# Shaping a nanobody against a VRR-NUC domain-containing protein

The target was a bacterial VRR-NUC domain-containing protein. The site under study comprised a strand, the helices flanking it and a nearby loop.

Target sequence: MPRNMPPTDGYPSEHLEQVQLVAMVEAAYPREAAMLFAIPNGGDRNVLVAVKLKKEGVRRGVPDMFLALPRGGWHGLFIEMKRRRGGVVSREQKEYIAALNAAGYRACVCRGCDEAFEAIRNYLK

Starting nanobody: QVQLVESGGGSVQPGESLRLSCQASGRTSSIFPMAWYRQAPGKQRELVARIFGNGGTAYGDSAWGRFTISRDNTRNTVYLQMTSLNVEDTAVYYCNGEDILNVYASDGNDYWGRGTQVTVSS

Predicted complex (target, then binder):
Amino acid sequence: MPRNMPPTDGYPSEHLEQVQLVAMVEAAYPREAAMLFAIPNGGDRNVLVAVKLKKEGVRRGVPDMFLALPRGGWHGLFIEMKRRRGGVVSREQKEYIAALNAAGYRACVCRGCDEAFEAIRNYLK
Amino acid sequence: QVQLVESGGGSVQPGESLRLSCQASGRTSSIFPMAWYRQAPGKQRELVARIFGNGGTAYGDSAWGRFTISRDNTRNTVYLQMTSLNVEDTAVYYCNGEDILNVYASDGNDYWGRGTQVTVSS
């Protein structure tokens, strides 16, 4: 199933949730928003594309977004965006999040833009 | 499933030292990083020190240069060595730990102890 197909259950896609999150952060935290950026992943894959992306440093399980501001002893905040319902957190994602936390980065999974915005608000306090 | 119990608080005079301990019990293998926070009367809770799973540390502004966080993984215990204490260090000190296997932001993935009182008075 192509990644940008609308889900059939009526909930927004991860893409739509991430777009909304960016807009919310830009409105509420305009200075800090410059330090929030997406970590692109590969799209459709064949063997040649997968090898190219791996050599370029794409890694399975890396979260979707990073806020590059240190707060509360943390070196930054990683966010894995999921839909409000139906999102799956892979083993690779859980392992990467655990490794990030151990290395001094806050990292978490957020189900929808409201959760992600709250996580950012709490992080920036 | 995880309990954090602080100890080592008490009353001391300015310039003296204290060592706080936080013992973790229960299912503790995934509780990283750990931290000390404090809250003085009328003030917000603030970070004192944090220790990460890789052994790295971070300190709040009030603690740097005077306090040291360390961990003994074989005893599931985190310590805060406090030196050169002054009256402004009077507060309840709280141990905090986070469960790195509970990855969801919304699920309340951290644990707090009840706190231990530190009182510095002349």
């Amino acid at each position: 199933m192509p990644r940008n197909m609308p889900p059939t259950d009526g909930y927004p896609s991860e893409h739509l949730e991430q777009v909304q999150l960016v807009a919310m952060v830009e409105a509420a935290y305009p200075r800090e928003a410059a330090m929030l950026f997406a970590i692109p992943n590969g799209g459709d894959r064949n063997v040649l594309v997968a090898v190219k992306l791996k050599k370029e440093g794409v890694r399975r399980g890396v979260p979707d977004m990073f806020l590059a501001l240190p707060r509360g002893g943390w070196h930054g905040l990683f966010i894995e965006m999921k839909r409000r319902r139906g999102g799956v957190v892979s083993r690779e994602q859980k392992e990467y999040i655990a490794a990030l936390n151990a290395a001094g980065y806050r990292a978490c999974v957020c189900r929808g833009c409201d959760e992600a915005f709250e996580a950012i608000r709490n992080y920036l306090k | 499933q995880v309990q954090l119990v602080e100890s080592g608080g008490g009353s001391v005079q300015p310039g003296e030292s204290l060592r706080l301990s936080c013992q973790a019990s229960g299912r503790t293998s995934s509780i990283f990083p750990m931290a000390w926070y404090r809250q003085a009367p009328g003030k917000q809770r603030e970070l004192v020190a944090r220790i990460f799973g890789n052994g790295g540390t971070a300190y709040g502004d009030s603690a740097w240069g005077r306090f040291t966080i360390s961990r003994d993984n074989t005893r599931n215990t985190v310590y805060l060595q406090m030196t050169s204490l002054n009256v402004e260090d009077t507060a309840v000190y709280y141990c905090n730990g986070e469960d790195i296997l509970n990855v969801y932001a919304s699920d309340g993935n951290d644990y707090w102890g009840r706190g231990t009182q530190v009182t510095v008075s002349s």

All structures and outcomes here came from computation, not from measurement. Numbering is sequential along each chain and follows no antibody scheme.

In the starting model, the nanobody's CDR3 lay along the target strand around V109, while CDR2 met the target's G72–W74 loop and the helix end at A102. Each round began from the best design so far, and only predicted improvements were kept.

## Round 1: L101R and A105Y

Binder L101 had no stable contact, while A105 touched target C108 and formed a backbone hydrogen bond with V109. Swapped into the starting design, the pair boosted predicted binding and was kept.

Y105 retained those contacts, reached target C110, E115, E118 and A119, and hydrogen-bonded to N122. R101 remained unengaged. The ring's broad coverage probably outweighed the loss of binder D107's salt bridge to target R111 and binder S106's packing against target E115.

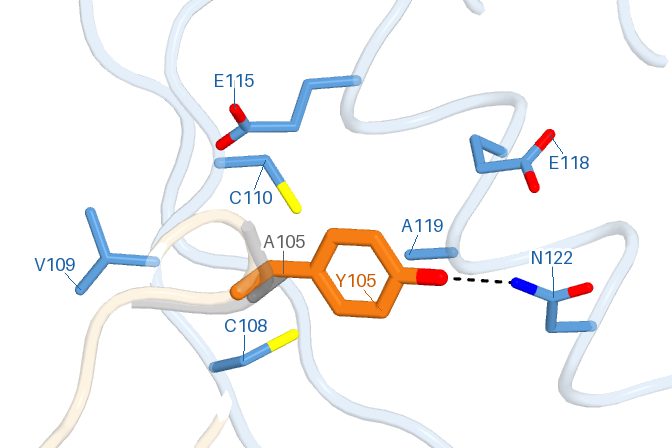
A105Y is shown with the old side chain gray, the new one orange and target residues, including C108, E118 and N122, blue. These views use one predicted model apiece and draw its polar contacts as dashes; the text goes by what most predictions agree on, which may be fewer bonds.

## Round 2: Y104F and Y105W

Binder Y104 rested against target V89, V109 and R111, and Y105 spanned the strand and neighboring helix. Predicted binding by the variant resembled that of the best design so far.

Both new rings preserved the packing, although the hydrogen bond to target N122 disappeared. Aromatic surface apparently mattered more than the hydroxyls.

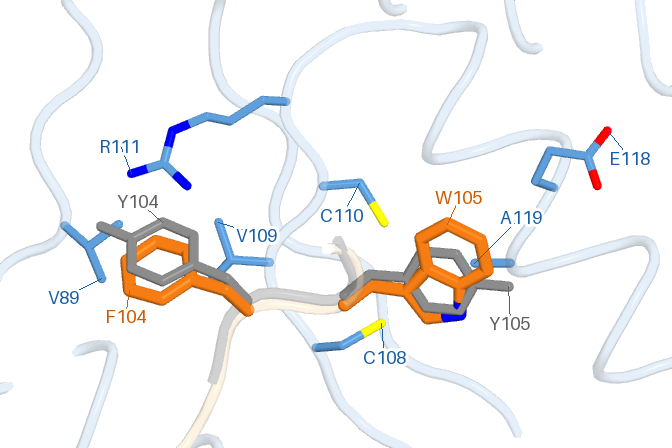
Y104F and Y105W are shown near target V89, V109, R111 and E118.

## Round 3: E98Q and V103K

Binder E98 formed a salt bridge with target R106. Binder V103 nestled among target K94, I97 and V109, also pairing with the V109 backbone. The prediction: a far worse binder.

The variant could not be placed reliably on the target. Burying lysine's charge in a largely nonpolar pocket was a plausible cause, though E98Q may have contributed.

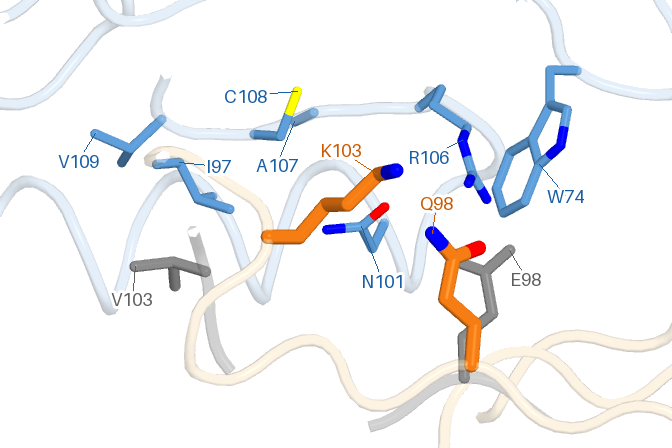
V103K and E98Q are overlaid on the earlier pose, near target I97, R106 and V109.

## Round 4: I100P and N102V

Binder I100 touched target A98, and binder N102 had no regular partner. When modeled, these swaps appeared to enhance binding, and both were kept.

P100 met target N101 as well as A98, while V102 stayed unengaged. Proline restricts the backbone and may have steadied CDR3, but neither swap was tested alone.

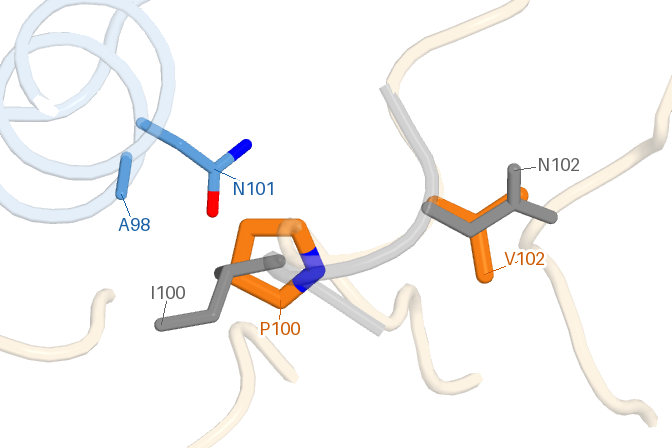
I100P and N102V are shown with target A98 and N101.

## Round 5: Y104E and S106T

Binder Y104 contacted target V89, V109 and R111, and binder S106 hydrogen-bonded to that arginine. For this binder, the swaps were computed to be neutral.

E104 retained target V109 and formed a salt bridge with R111, but left V89 and approached the negatively charged E115. T106 held no lasting contact. Gains and losses may have canceled.

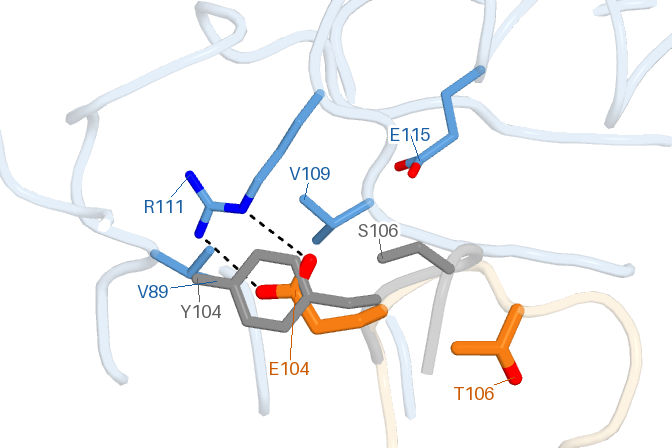
Y104E and S106T are shown with target V89, V109, R111 and E115.

## Round 6: Y104E and D110S

Binder Y104 still lay against target V89, V109 and R111, while binder D110 had no stable contact. The binder bearing both swaps was predicted to outperform the best design so far, and replaced it.

E104 again paired with target R111, now without crowding E115, and S110 stayed unengaged. Binder P33 gained target A102, F52 gained target A103, and P100 added a backbone hydrogen bond to target N101, while binder N54 and S106 lost their hydrogen bonds. This resettling may have helped, but neither swap could be credited alone.

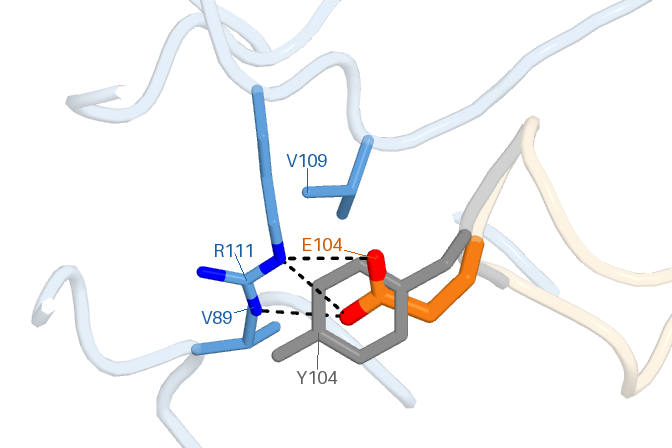
Y104E is shown with target V89, V109 and R111.

## Round 7: G53T and E104P

Binder G53 shared a backbone hydrogen bond with target A102, and E104 engaged target V109 and R111. Introduced into the best design so far, the swaps severely impaired predicted binding.

T53 touched target A102 but lost the hydrogen bond, which binder N54 took up. P104 met target R106 instead of its former partners. Losing glycine's flexibility, or forcing proline into the strand-pairing segment, likely distorted the fit.

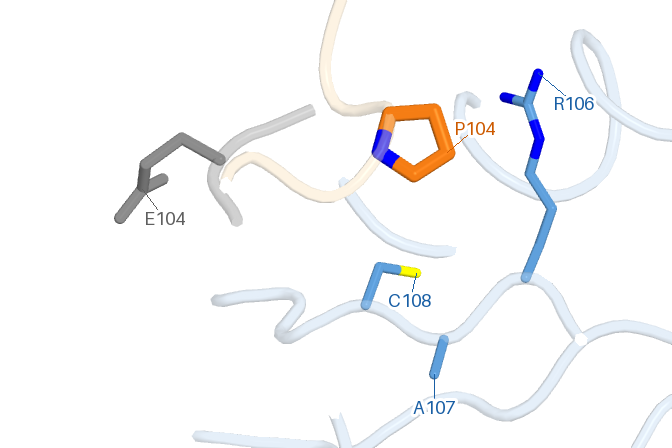
E104P is shown near target R106, A107 and C108, with the old binder overlaid on the new pose.

## Round 8: D107E and G108P

Neither binder D107 nor G108 consistently touched the target. The variant's computed binding surpassed that of the best design so far, and both swaps were kept.

The new residues made no lasting contact either, so contacts did not explain the gain. Proline may have favored a suitable loop shape.

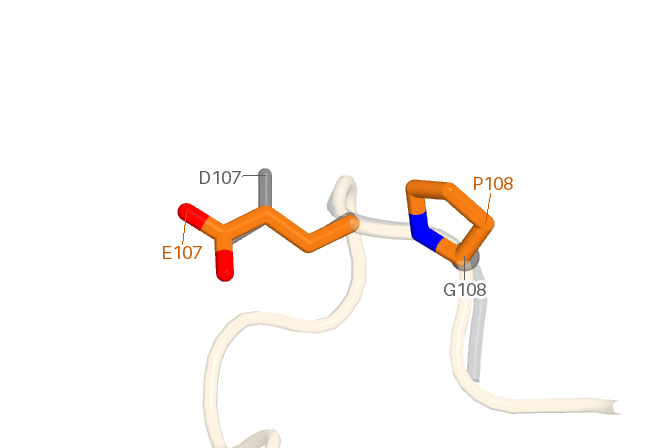
D107E and G108P are shown, with no target residue near enough to draw.

## Round 9: E98L and Y105R

Binder E98 paired with target R106, while Y105 covered target C108, C110 and the adjacent helix. The computed result: a much poorer binder.

L98 lay against target W74, N101 and R106. R105 lost target C110 and E118, along with the hydrogen bonds to V109 and N122. Despite the nearby glutamates, flexible arginine seemed a poor substitute for a ring.

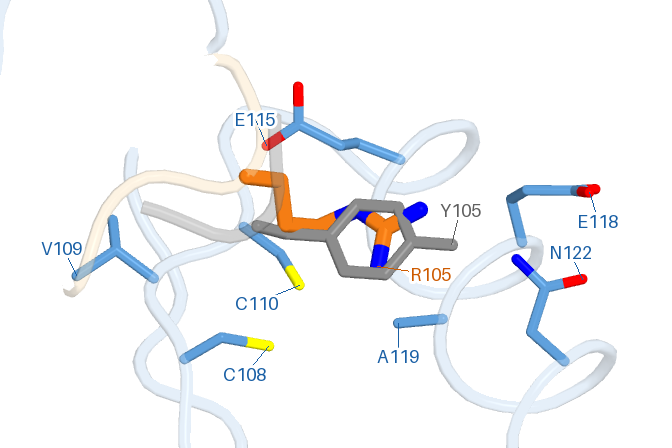
Y105R is shown near target C108, C110, E115 and E118.

## Round 10: P100T and V103A

Binder P100 contacted target N101 and A102, and V103 filled the pocket formed by target K94, I97 and V109. In the model, the swaps appeared to weaken binding greatly.

T100 touched target A98 and N101 without the hydrogen bond. Binder A103 kept its backbone pairing but packed only against target I97. An underfilled pocket and a looser loop could both have contributed.

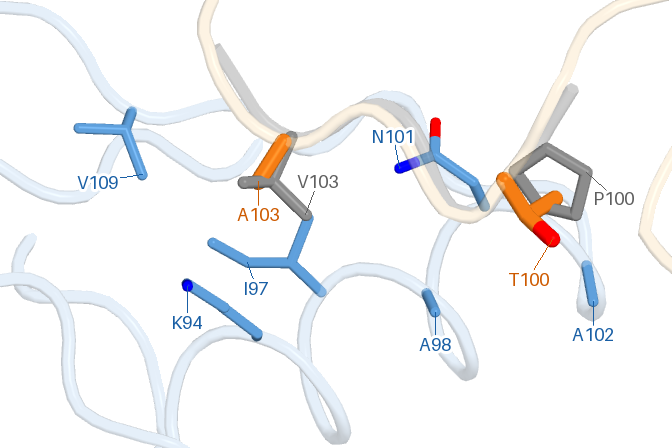
V103A and P100T are shown near target K94, I97, N101 and V109.

## Round 11: E98L and V103I

Binder E98 supplied the salt bridge to target R106, and V103 occupied the pocket. For this binder, the swaps were predicted neither to help nor to hinder.

I103 reproduced valine's contacts, and L98 packed against target W74 and R106. The salt bridge thus seemed replaceable, which pointed to Y105R as the main liability in round 9.

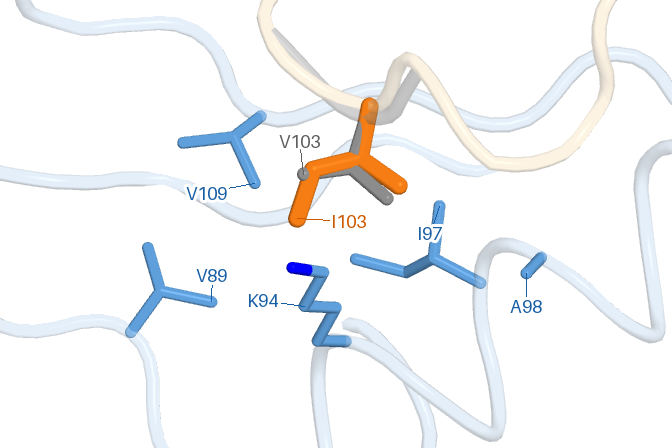
V103I is shown near target K94, I97 and V109.

## Round 12: A58Y and V103E

Binder A58 touched target G73, and V103 sat among target K94, I97 and V109. In the prediction, the binder bearing these swaps fell far below the best design so far.

No dependable bound arrangement emerged. Together with round 3, this suggested that the pocket disfavored either charge, although bulky Y58 might also have interfered.

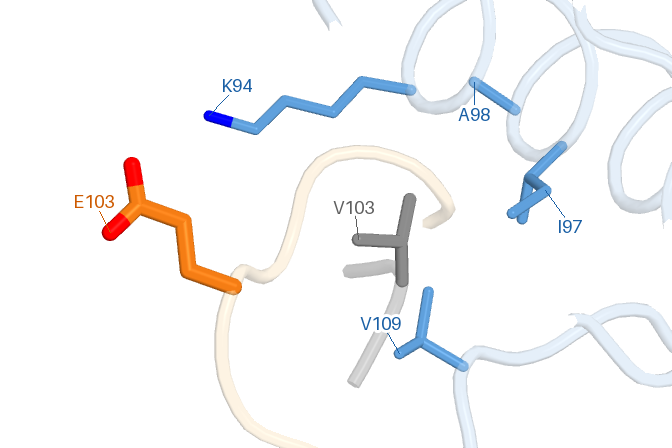
V103E is overlaid on the earlier pose, near target K94, I97 and V109.

## Round 13: P100I and Y105A

Binder P100 met target N101 and A102, and Y105 reached from the target strand to N122. Placed in the best design so far, the swaps sharply reduced predicted binding.

Both restored starting residues. I100 lost the hydrogen bond to target N101, and A105 retained only target C108 and the V109 backbone. Removing the ring probably cost much, though proline's share was unresolved.

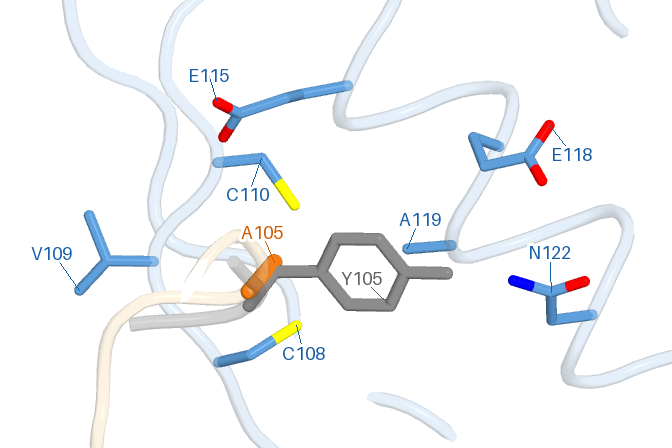
Y105A is shown near target C108, V109, E118 and N122.

## Round 14: V103Q and Y105W

Binder V103 packed against target K94, I97 and V109, and Y105 covered the patch around target C110. The variant's predicted binding trailed that of the best design so far.

Q103 kept its backbone bond but stopped packing against target V109, and binder E104 approached the like-charged target E115. W105 behaved as in round 2, making polar glutamine the likelier cause.

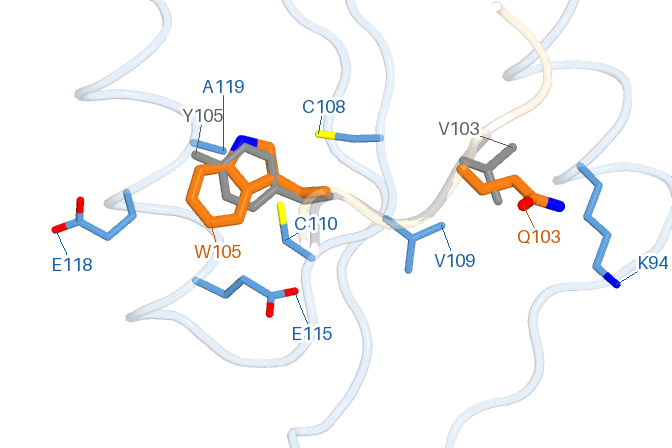
Y105W and V103Q are shown near target K94, V109, C110 and E115.

## Round 15: I31V and R50P

Binder I31 grazed target A102, while R50 lay against target W74 and hydrogen-bonded to the G72 backbone. The modeled outcome: a far weaker binder.

V31 remained peripheral, but P50 only brushed target G72 and G73, and binder F52 lost target H75. Losing arginine's hold on this loop was the likely cause, perhaps compounded by proline distorting the backbone.

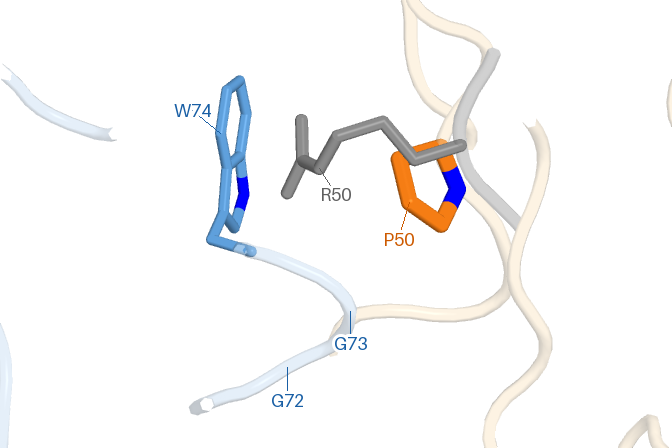
R50P is shown with target G72, G73 and W74.

## Round 16: N54R and E98D

Binder N54 skimmed target A102 and A103, and E98 paired with target R106. When modeled, the swaps appeared to leave binding about the same.

R54 found no stable partner, and D98 preserved the salt bridge. The shorter acid apparently sufficed.

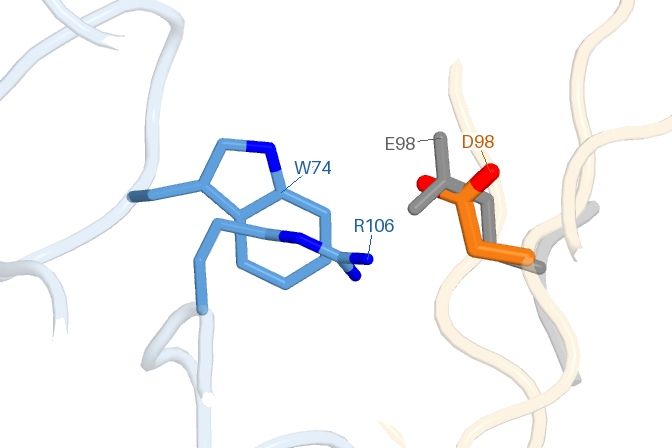
E98D is shown with target W74 and R106.

## Round 17: F52G and V103W

Binder F52 covered target W74, H75, A103 and G104, and V103 occupied its pocket. For this binder, the swaps hindered predicted binding.

G52 only grazed target A102. W103 kept the pocket contacts and added target V89, while binder E104 lost target V109. The missing phenyl ring probably mattered, although tryptophan's bulk could not be ruled out.

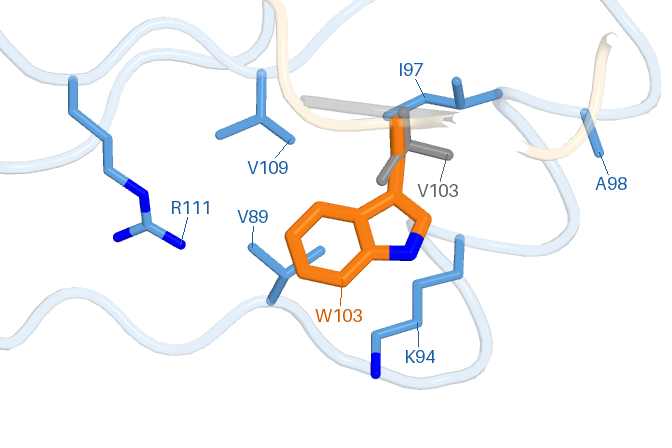
V103W is shown near target V89, K94, I97 and V109.

## What the target wants from a binder

The best design emerged in round 8 and carried I100P, L101R, N102V, Y104E, A105Y, D107E, G108P and D110S. It was predicted to bind far better than the start, with a confidently modeled interface.

Final nanobody: QVQLVESGGGSVQPGESLRLSCQASGRTSSIFPMAWYRQAPGKQRELVARIFGNGGTAYGDSAWGRFTISRDNTRNTVYLQMTSLNVEDTAVYYCNGEDPRVVEYSEPNSYWGRGTQVTVSS

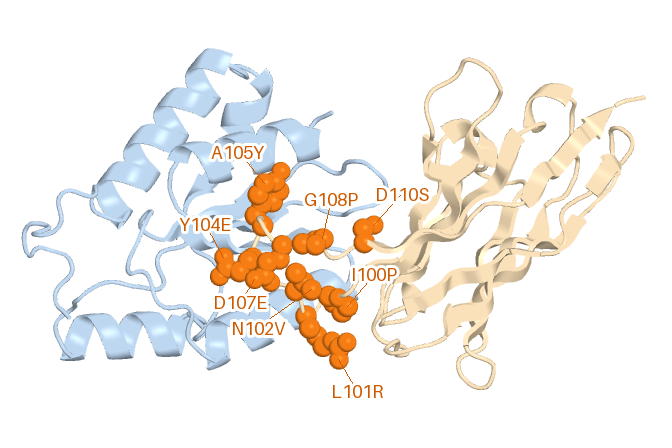
The final complex is shown with the target pale blue, the binder pale orange and the changed side chains as orange spheres.

The predictions favored a CDR3 paired with the backbone of target V109 through binder positions 103 and 105, with valine or isoleucine at 103 and tyrosine or tryptophan at 105. Binder position 104 accepted an aromatic ring or glutamate beside target R111, and position 98 accepted an acid or leucine beside target R106. Prolines at binder positions 100 and 108 accompanied gains. In CDR2, the models favored keeping R50 and F52 against target W74, and G53 beside target A102.

Because swaps came in pairs, individual liabilities remained inferences. The predictions argued against charged, polar or very small side chains at binder position 103, losing the ring at 52 or 105, and proline at 50 or 104.